The target is a tyrosine-specific protein phosphatase domain-containing protein from the TACK group.

Target sequence: MHQVSVKMKKPRNFSFIDEFVAGSALINSKEEVEWLSANGVRTVISLVEPSREVKEIMEELGIENMLFPVEDFEAPPLEVLASIIEIIRERERRGEKVLVHCFAGCGRTGTVLACYLISKGMRPDDALSYLNSKRPCSLESQAQYNALWYYYSYISMSRSGHSSQRDDKEYPH

Starting nanobody, numbered sequentially along the chain: EVQLVESGGGLVQAGESLRLSCAASGSIAGANYVGWYRQPPGKQREGVAAIYSDGETTYAESVKGRFAISKANAKNTVYLQMNSLRPEDTAVYYCKVSLGGLNYWGQGTQVTVSS

Computed backbone of the complex, before any changes:
Amino acid sequence: MHQVSVKMKKPRNFSFIDEFVAGSALINSKEEVEWLSANGVRTVISLVEPSREVKEIMEELGIENMLFPVEDFEAPPLEVLASIIEIIRERERRGEKVLVHCFAGCGRTGTVLACYLISKGMRPDDALSYLNSKRPCSLESQAQYNALWYYYSYISMSRSGHSSQRDDKEYPH
Amino acid sequence: EVQLVESGGGLVQAGESLRLSCAASGSIAGANYVGWYRQPPGKQREGVAAIYSDGETTYAESVKGRFAISKANAKNTVYLQMNSLRPEDTAVYYCKVSLGGLNYWGQGTQVTVSS
């Protein structure tokens, strides 16, 4: 005898920004984890810790949950942000879907998603414009905007390969 | 510009209820989402509840089942019904509205729950 209930439920504020990478608000129920599993999500990057129950269900369904706690209105430190992006890119290269979430799915999630787009060759302004076309909200603080530019500078310096001029970069206001 | 004013805070005993209101100076019917946040003494501001444009809601695990967010567009008002209050719910509560790509915050209202 099966249980009669609402079985699977899309997490709040969920959207894919491309074929493999998505954002959402906090995952609050078994039904949401089941929905993620059924839709091929195999890795969940949590910027706010989910409940014990939700984490246990992820484990049961073979969803890898990685916790990188970030204070509201903050961004991960550059080295943590770079590590998160590397994880996302590695999963993407294997054809695996990844979810990034925080509480509302806006500022902290948007910061990571924008940096993921930057890692794929977008400039910060273009990444934000694209992200806003796919999601109803994104960055919520100056610290989050600064993180995009710090990450962009890091990637740009790594790609340039020349050492003839290193100097002050303009920072966004 | 939208101005937000919270009200309904106060001192209550554990187990009691409070209803917070957030009055907006303009229409919030088109908001991407509206939410309640709180800042406990000596801690960072944290999300409590949010309601999105499609009526879906998100709650912090610590308040799930006890708190309910709602929105009355005709009154440009957001509510937070707070039941079964606990001392750890003590905080300044802030209303937030995300509208037109901008974030608007209220000044906050104090909620103190004594044991």

All structures and binding effects described here are predicted by computation, and none has been measured in the laboratory.

T58Y is a predicted loss for binding. The binder's Thr58, in CDR2, rests against the target's Phe103. With tyrosine there, the complex no longer models in a reliable orientation, so there are no new contacts to read. The ring may be too large for the space, but that is an inference.

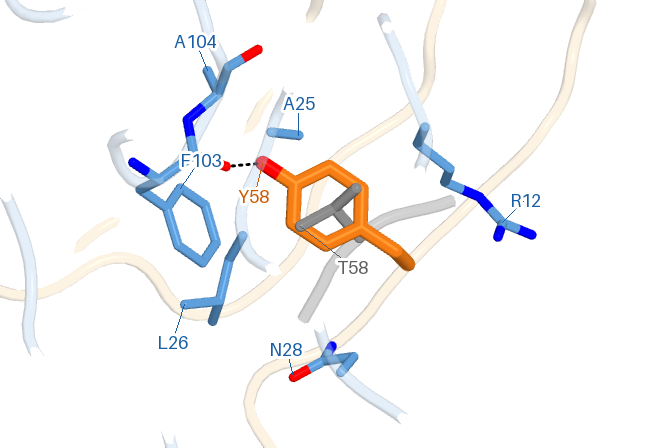
T58Y near target Arg12, Ala25, Asn28 and Phe103, with the old side chain in gray, the new one in orange and target residues in blue. Each close-up shows one of several predicted models, with close polar atoms joined by dashes; the description keeps to bonds found in a majority of the models.

Variant T57E has lower predicted affinity than the best design so far, still the starting nanobody. Thr57, also in CDR2, hydrogen-bonds through its backbone to the target's Arg12. Glutamate could in principle keep that bond, but the variant yields no dependable pose, and the contacts leave the loss unexplained.

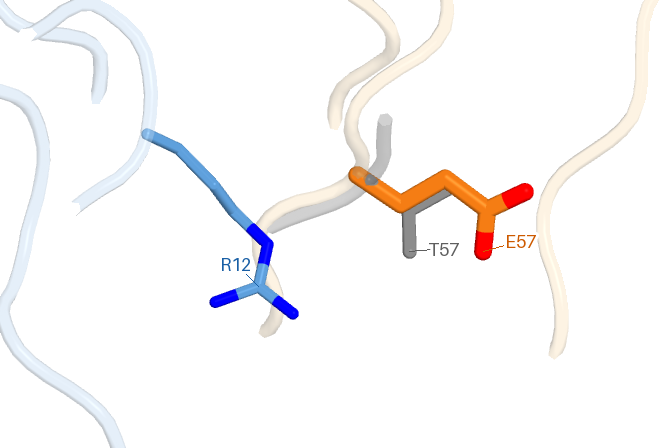
T57E beside target Arg12.

Put simply, N103T makes this binder stick to the target much more tightly in the model. The binder's Asn103, in CDR3, only grazes target Leu139 and Glu140, and threonine just brushes Glu140. Elsewhere, framework Tyr37 gains a contact with the target's Phe103. Such small changes hardly explain so large a gain, though the branched threonine may help CDR3 settle. The swap is carried forward.

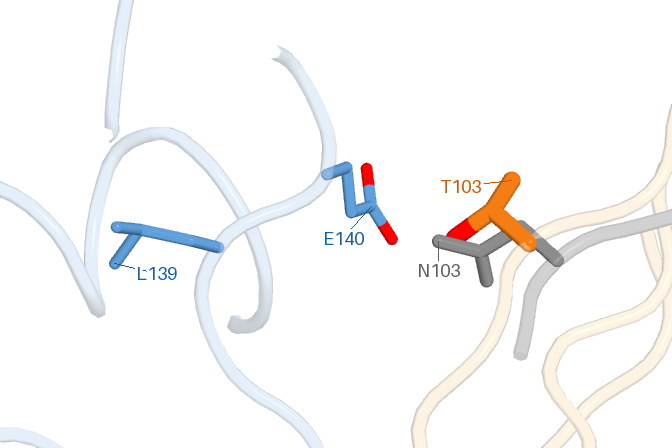
N103T next to target Leu139 and Glu140.

With N32D in place, predicted binding is far weaker than for the best design so far. Asn32, in CDR1, lies against the target's Pro136 and hydrogen-bonds to its backbone. Aspartate stays against the proline but loses the bond, and the binder's Tyr59 also loses its backbone bond to target Asn28. The likely problem is that a carboxylate cannot donate a hydrogen bond as the amide can, and brings a charge to a rather nonpolar spot.

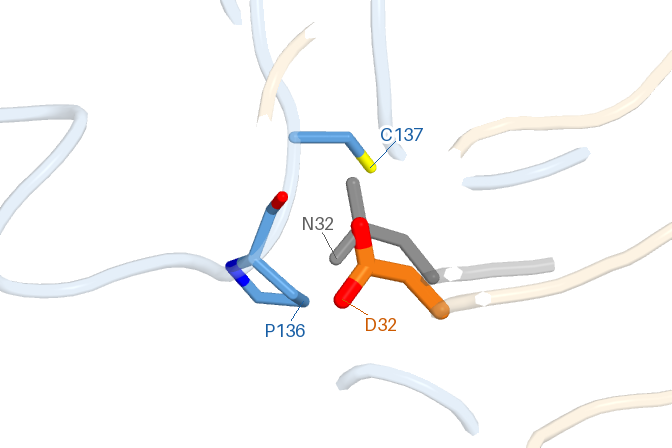
N32D with target Pro136 and Cys137.

Within the binder, the Y52M change sharply decreases computed affinity for the target. Tyr52, in CDR2, leans on target Arg12 and Asn13 and hydrogen-bonds to the backbone of Ala104. The methionine variant cannot be placed with any certainty. Methionine has neither the flat ring nor the hydroxyl, and either could be what the site misses.

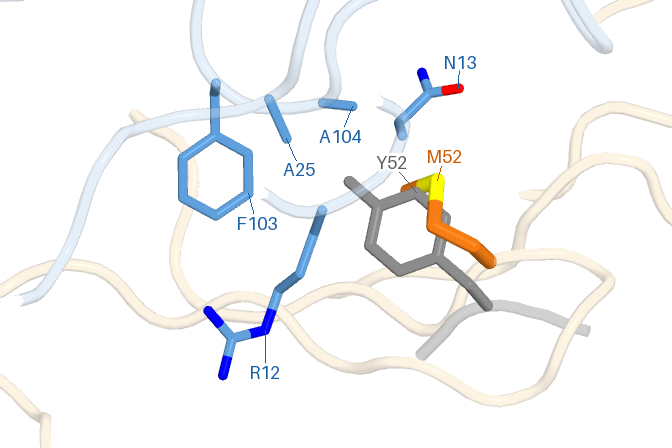
Y52M among target Arg12, Asn13, Phe103 and Ala104.

T57N is a large predicted loss for binding. The backbone bond from Thr57 to target Arg12 disappears, and asparagine finds no lasting contact in its place. The binder's Tyr52 picks up target Ala25, but its Tyr33 loses both a contact with Cys106 and a hydrogen bond to Glu140. Since the changes reach CDR1, I suspect the binder sits differently as a whole.

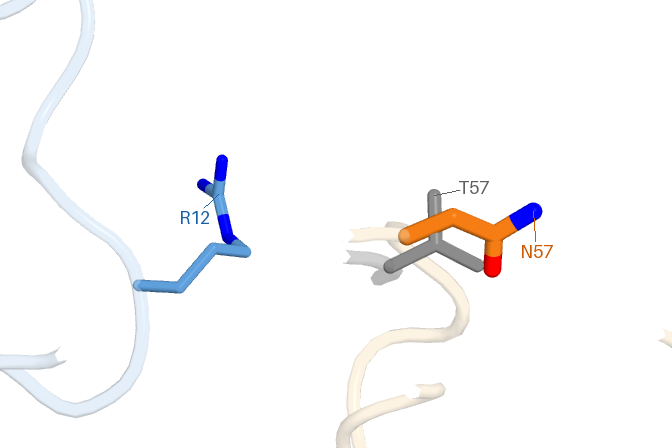
T57N alongside target Arg12.

Variant N32P+T58I+Y59F has higher predicted affinity than the best design so far, and all three swaps are kept. In CDR1, Pro32 gives up the hydrogen bond to target Pro136 but lies against both Pro136 and Cys137. In CDR2, Ile58 reaches target Arg12 and Ala25 as well as Phe103, while Phe59 retains the backbone bond to Asn28. In CDR3, Ser98 now hydrogen-bonds to the target's Glu140, and Thr103 to that residue's backbone. Broader nonpolar packing is a plausible source of the gain, but no single swap can take the credit.

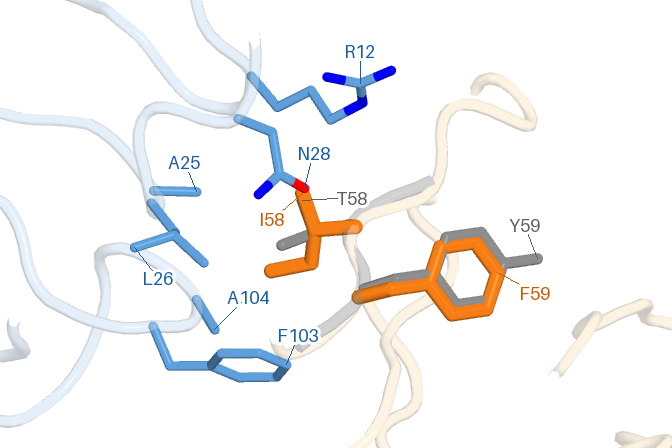
T58I and Y59F near target Arg12, Ala25, Asn28 and Phe103.

Put simply, G101L is expected to make the binder hold the target more tightly. Gly101, in CDR3, has no consistent contact, whereas leucine reaches target Leu139, Ser141 and the helix residue Tyr145. The binder's Ser98 trades its hydrogen bond to Glu140 for simple packing, and Pro32 loses touch with Pro136. Covering a partly hydrophobic patch that glycine leaves unused apparently outweighs those costs, and Leu101 joins the best design so far.

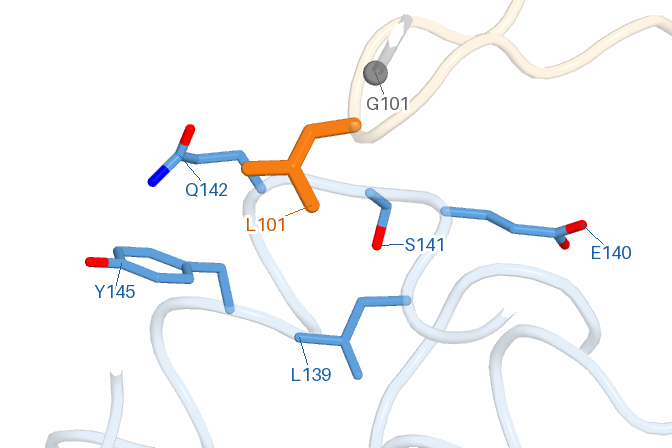
G101L with target Leu139, Ser141 and Tyr145, the old binder laid onto the new pose.

With I58L in place, modelled binding is about the same as for the best design so far. Leucine touches target Arg12, Ala25 and Phe103 just as isoleucine does. The site seems indifferent to where an aliphatic side chain of this size branches, and Ile58 stays.

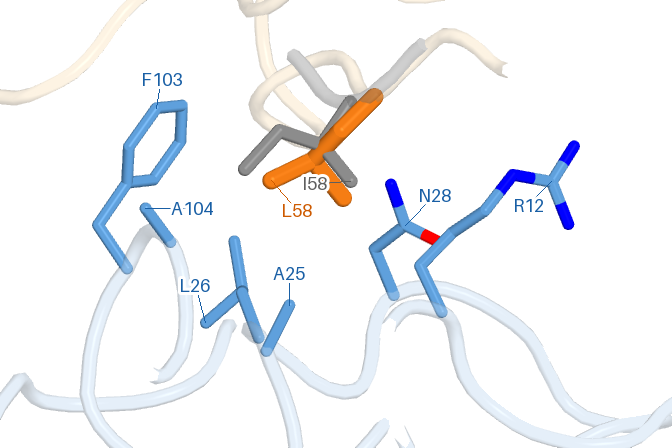
I58L facing target Arg12, Ala25 and Phe103.

Within the binder, the combined I58L+F59Y+T103G change does not appreciably alter predicted affinity. Leu58 keeps target Arg12 and Phe103 but not Ala25, and Tyr59 keeps the backbone bond to Asn28. Thr103 has been touching target Phe73 and bonding to the backbone of Glu140. Glycine loses the Phe73 contact but still bonds to Glu140, backbone to backbone, while the binder's Lys96 and Trp105 gain contacts with target Asp72. Threonine's side chain therefore looks dispensable in this setting, although gains and losses could be cancelling. None of these swaps is adopted.

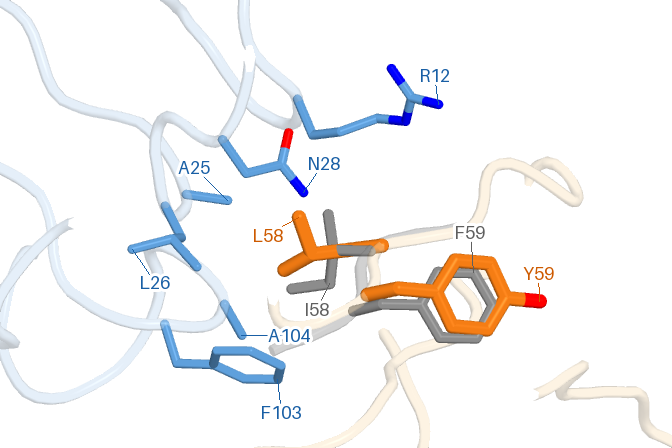
I58L and F59Y near target Arg12, Ala25, Asn28 and Phe103.

Y33K is a heavy loss for binding in the prediction. Tyr33, in CDR1, sits against target Ala104, Cys106 and Glu140, and hydrogen-bonds to the glutamate. Lysine still touches Ala104 and Cys106 and forms a salt bridge with Glu140, which sounds like a fair exchange. But a flexible chain probably fills this spot less well than a ring, and its charge is costly to strip of water. The binder's Lys96 also already pairs with Glu140, so another cation may add little.

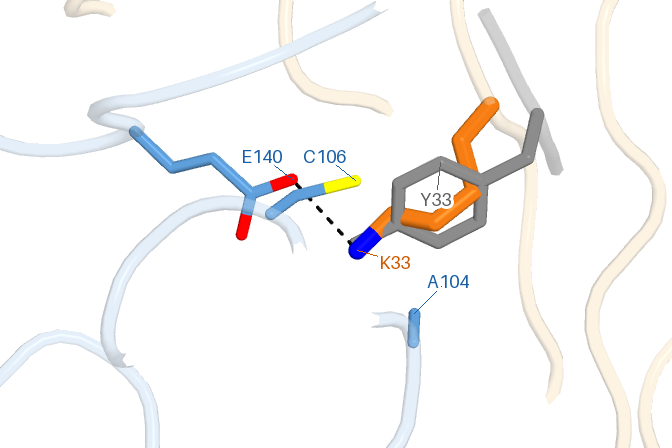
Y33K with target Ala104, Cys106 and Glu140.

Variant I58V has a computed affinity similar to that of the best design so far. The shorter valine no longer reaches target Arg12 or Ala25 and touches only Phe103. This suggests that those outer contacts contribute little, and it cautions against crediting them with the gain from N32P+T58I+Y59F. Isoleucine is retained.

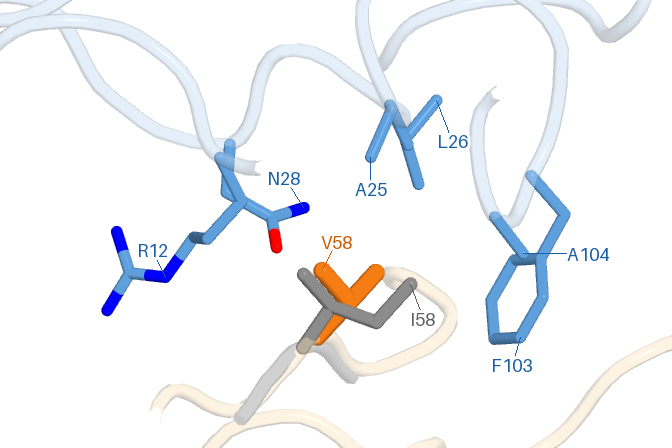
I58V near target Arg12, Ala25 and Phe103.

Put simply, F59L leaves the binder sticking to the target much as before in the model. Leucine makes the same backbone hydrogen bond to target Asn28 as phenylalanine. With the main chain making the contact, an aromatic ring appears unnecessary. Phe59 remains.

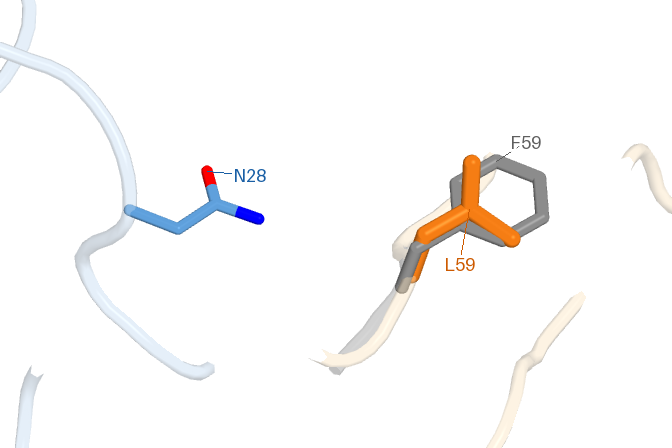
F59L beside target Asn28.

With P32D in place, binding is predicted to be weaker than for the best design so far. Aspartate touches target Cys137 as proline does, but the binder's Ser98 loses its contact with Glu140. Aspartate has now done worse than both asparagine and proline here. Proline donates no hydrogen bond either, so the common factor is more likely the negative charge than a missing donor.

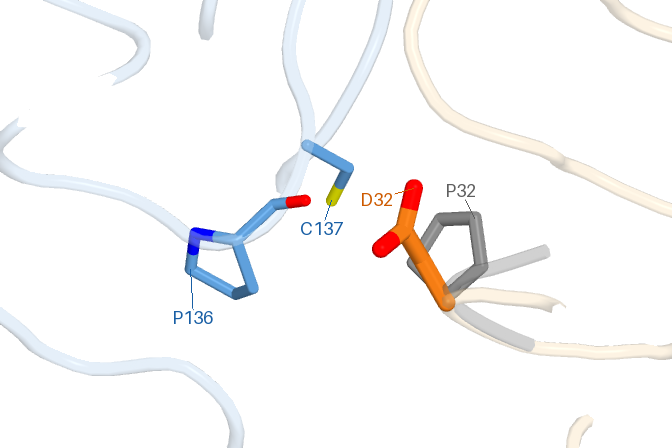
P32D next to target Pro136 and Cys137.

Within the binder, the P32W change greatly decreases predicted affinity. Proline fits against target Cys137, whereas the tryptophan variant gives no trustworthy arrangement of the complex. There are no new contacts to confirm it, but the indole is probably too big for a place that accepts compact, neutral residues.

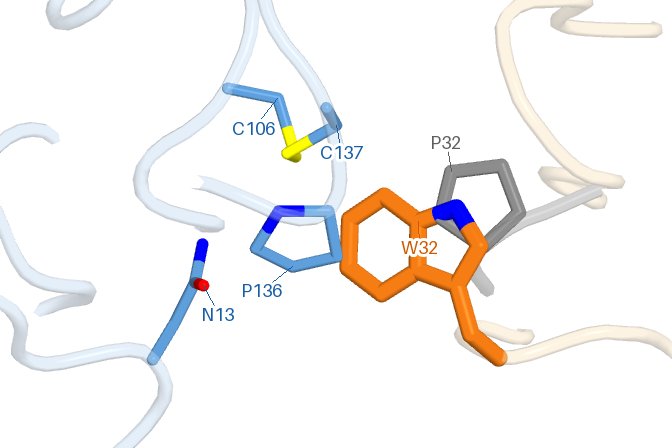
P32W among target Asn13, Cys106, Pro136 and Cys137.

A50I+Y52M+F59H, all in CDR2, is a computed loss for binding. Ala50 scarcely reaches target Phe103, while isoleucine presses against both Phe103 and Ala104. Met52 keeps tyrosine's contact with Asn13 but lacks its hydrogen bond to the Ala104 backbone, and His59 preserves the backbone bond to Asn28. The binder's Tyr37 also comes away from target Asp72. Y52M is the natural suspect, given its earlier result alone, but this variant cannot separate the swaps or show whether Ile50 helps or hurts.

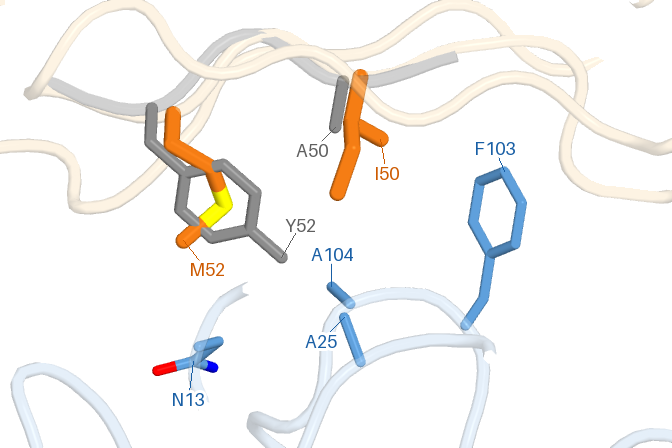
Y52M and A50I with target Asn13, Ala25, Phe103 and Ala104.

Variant T57E, now made on the best design so far, has similar predicted affinity to that design. Glu57 keeps threonine's backbone bond to target Arg12 and adds no salt bridge. The same swap was a loss in the starting nanobody, so its effect depends on context, perhaps because the improved interface now holds CDR2 in place. Thr57 stays.

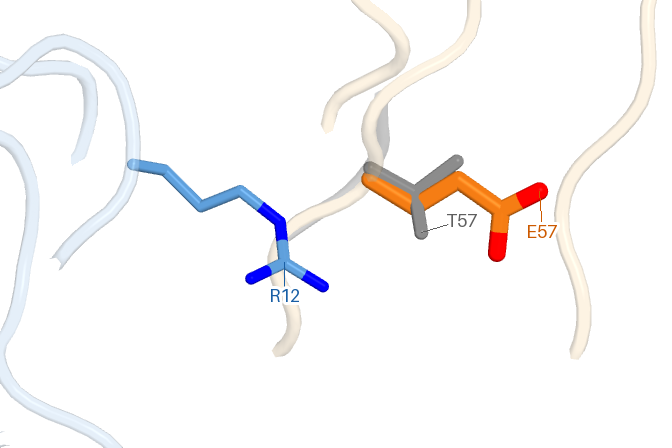
T57E near target Arg12.

Put simply, I58Y is predicted to make the binder stick far less tightly. Tyrosine keeps isoleucine's contacts with target Arg12 and Phe103, loses Ala25, and extends to Leu26 and Asn28, hydrogen-bonding to the latter. Meanwhile, the binder's Tyr37 loses target Asp72. The new local contacts evidently do not pay for themselves, and my reading is that the ring pushes the binder out of its preferred seat, which would also fit T58Y.

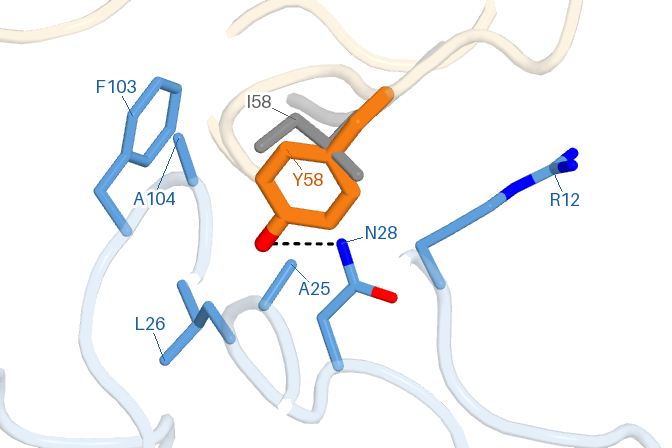
I58Y among target Arg12, Leu26, Asn28 and Phe103.

The best design overall carries N32P+T58I+Y59F+G101L+N103T. It is predicted to bind far better than the starting nanobody, and its interface is modelled with confidence.

Final sequence: EVQLVESGGGLVQAGESLRLSCAASGSIAGAPYVGWYRQPPGKQREGVAAIYSDGETIFAESVKGRFAISKANAKNTVYLQMNSLRPEDTAVYYCKVSLGLLTYWGQGTQVTVSS

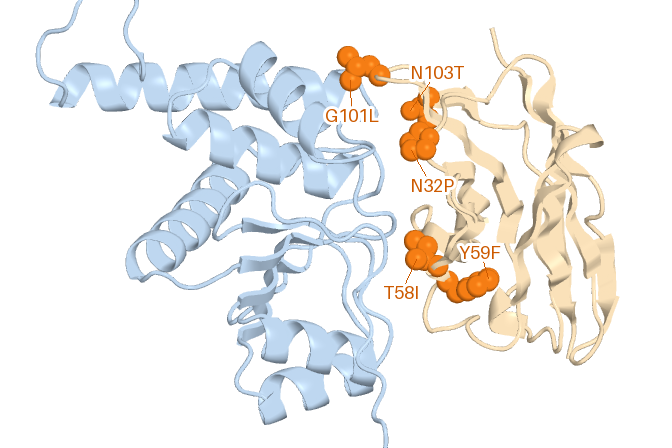
The whole final complex, with the target in pale blue, the binder in pale orange and the side chains that differ from the start as orange spheres.

For this target, whose binding site is mostly loops, the predictions favor keeping the binder's Tyr33 against target Ala104, Cys106 and Glu140, and its Tyr52 against Asn13 and the backbone of Ala104. They favor a compact, neutral residue such as proline at binder position 32, and leucine over glycine at 101, where it covers target Leu139, Ser141 and Tyr145. Position 58 wants a modest aliphatic side chain against target Phe103, with isoleucine, leucine and valine all serving. At binder position 103, threonine is much preferred to asparagine, though glycine is tolerated in one combination.

Binder positions 57 and 59 work through backbone bonds to target Arg12 and Asn28. Threonine is the dependable choice at 57, while 59 accepts aromatic residues or leucine. The modelled interface also includes salt bridges from binder Glu56 to Arg12 and from Lys96 to Glu140, and framework contacts from Tyr37, Gln44 and Trp105 to the target's Glu71–Phe73 loop, though none of these binder residues is varied here.

The predictions argue against aspartate or tryptophan at binder position 32, lysine at 33, methionine at 52, asparagine at 57 and tyrosine at 58. They favor side chains that fit the available space, and a new salt bridge or hydrogen bond is no guarantee of a gain.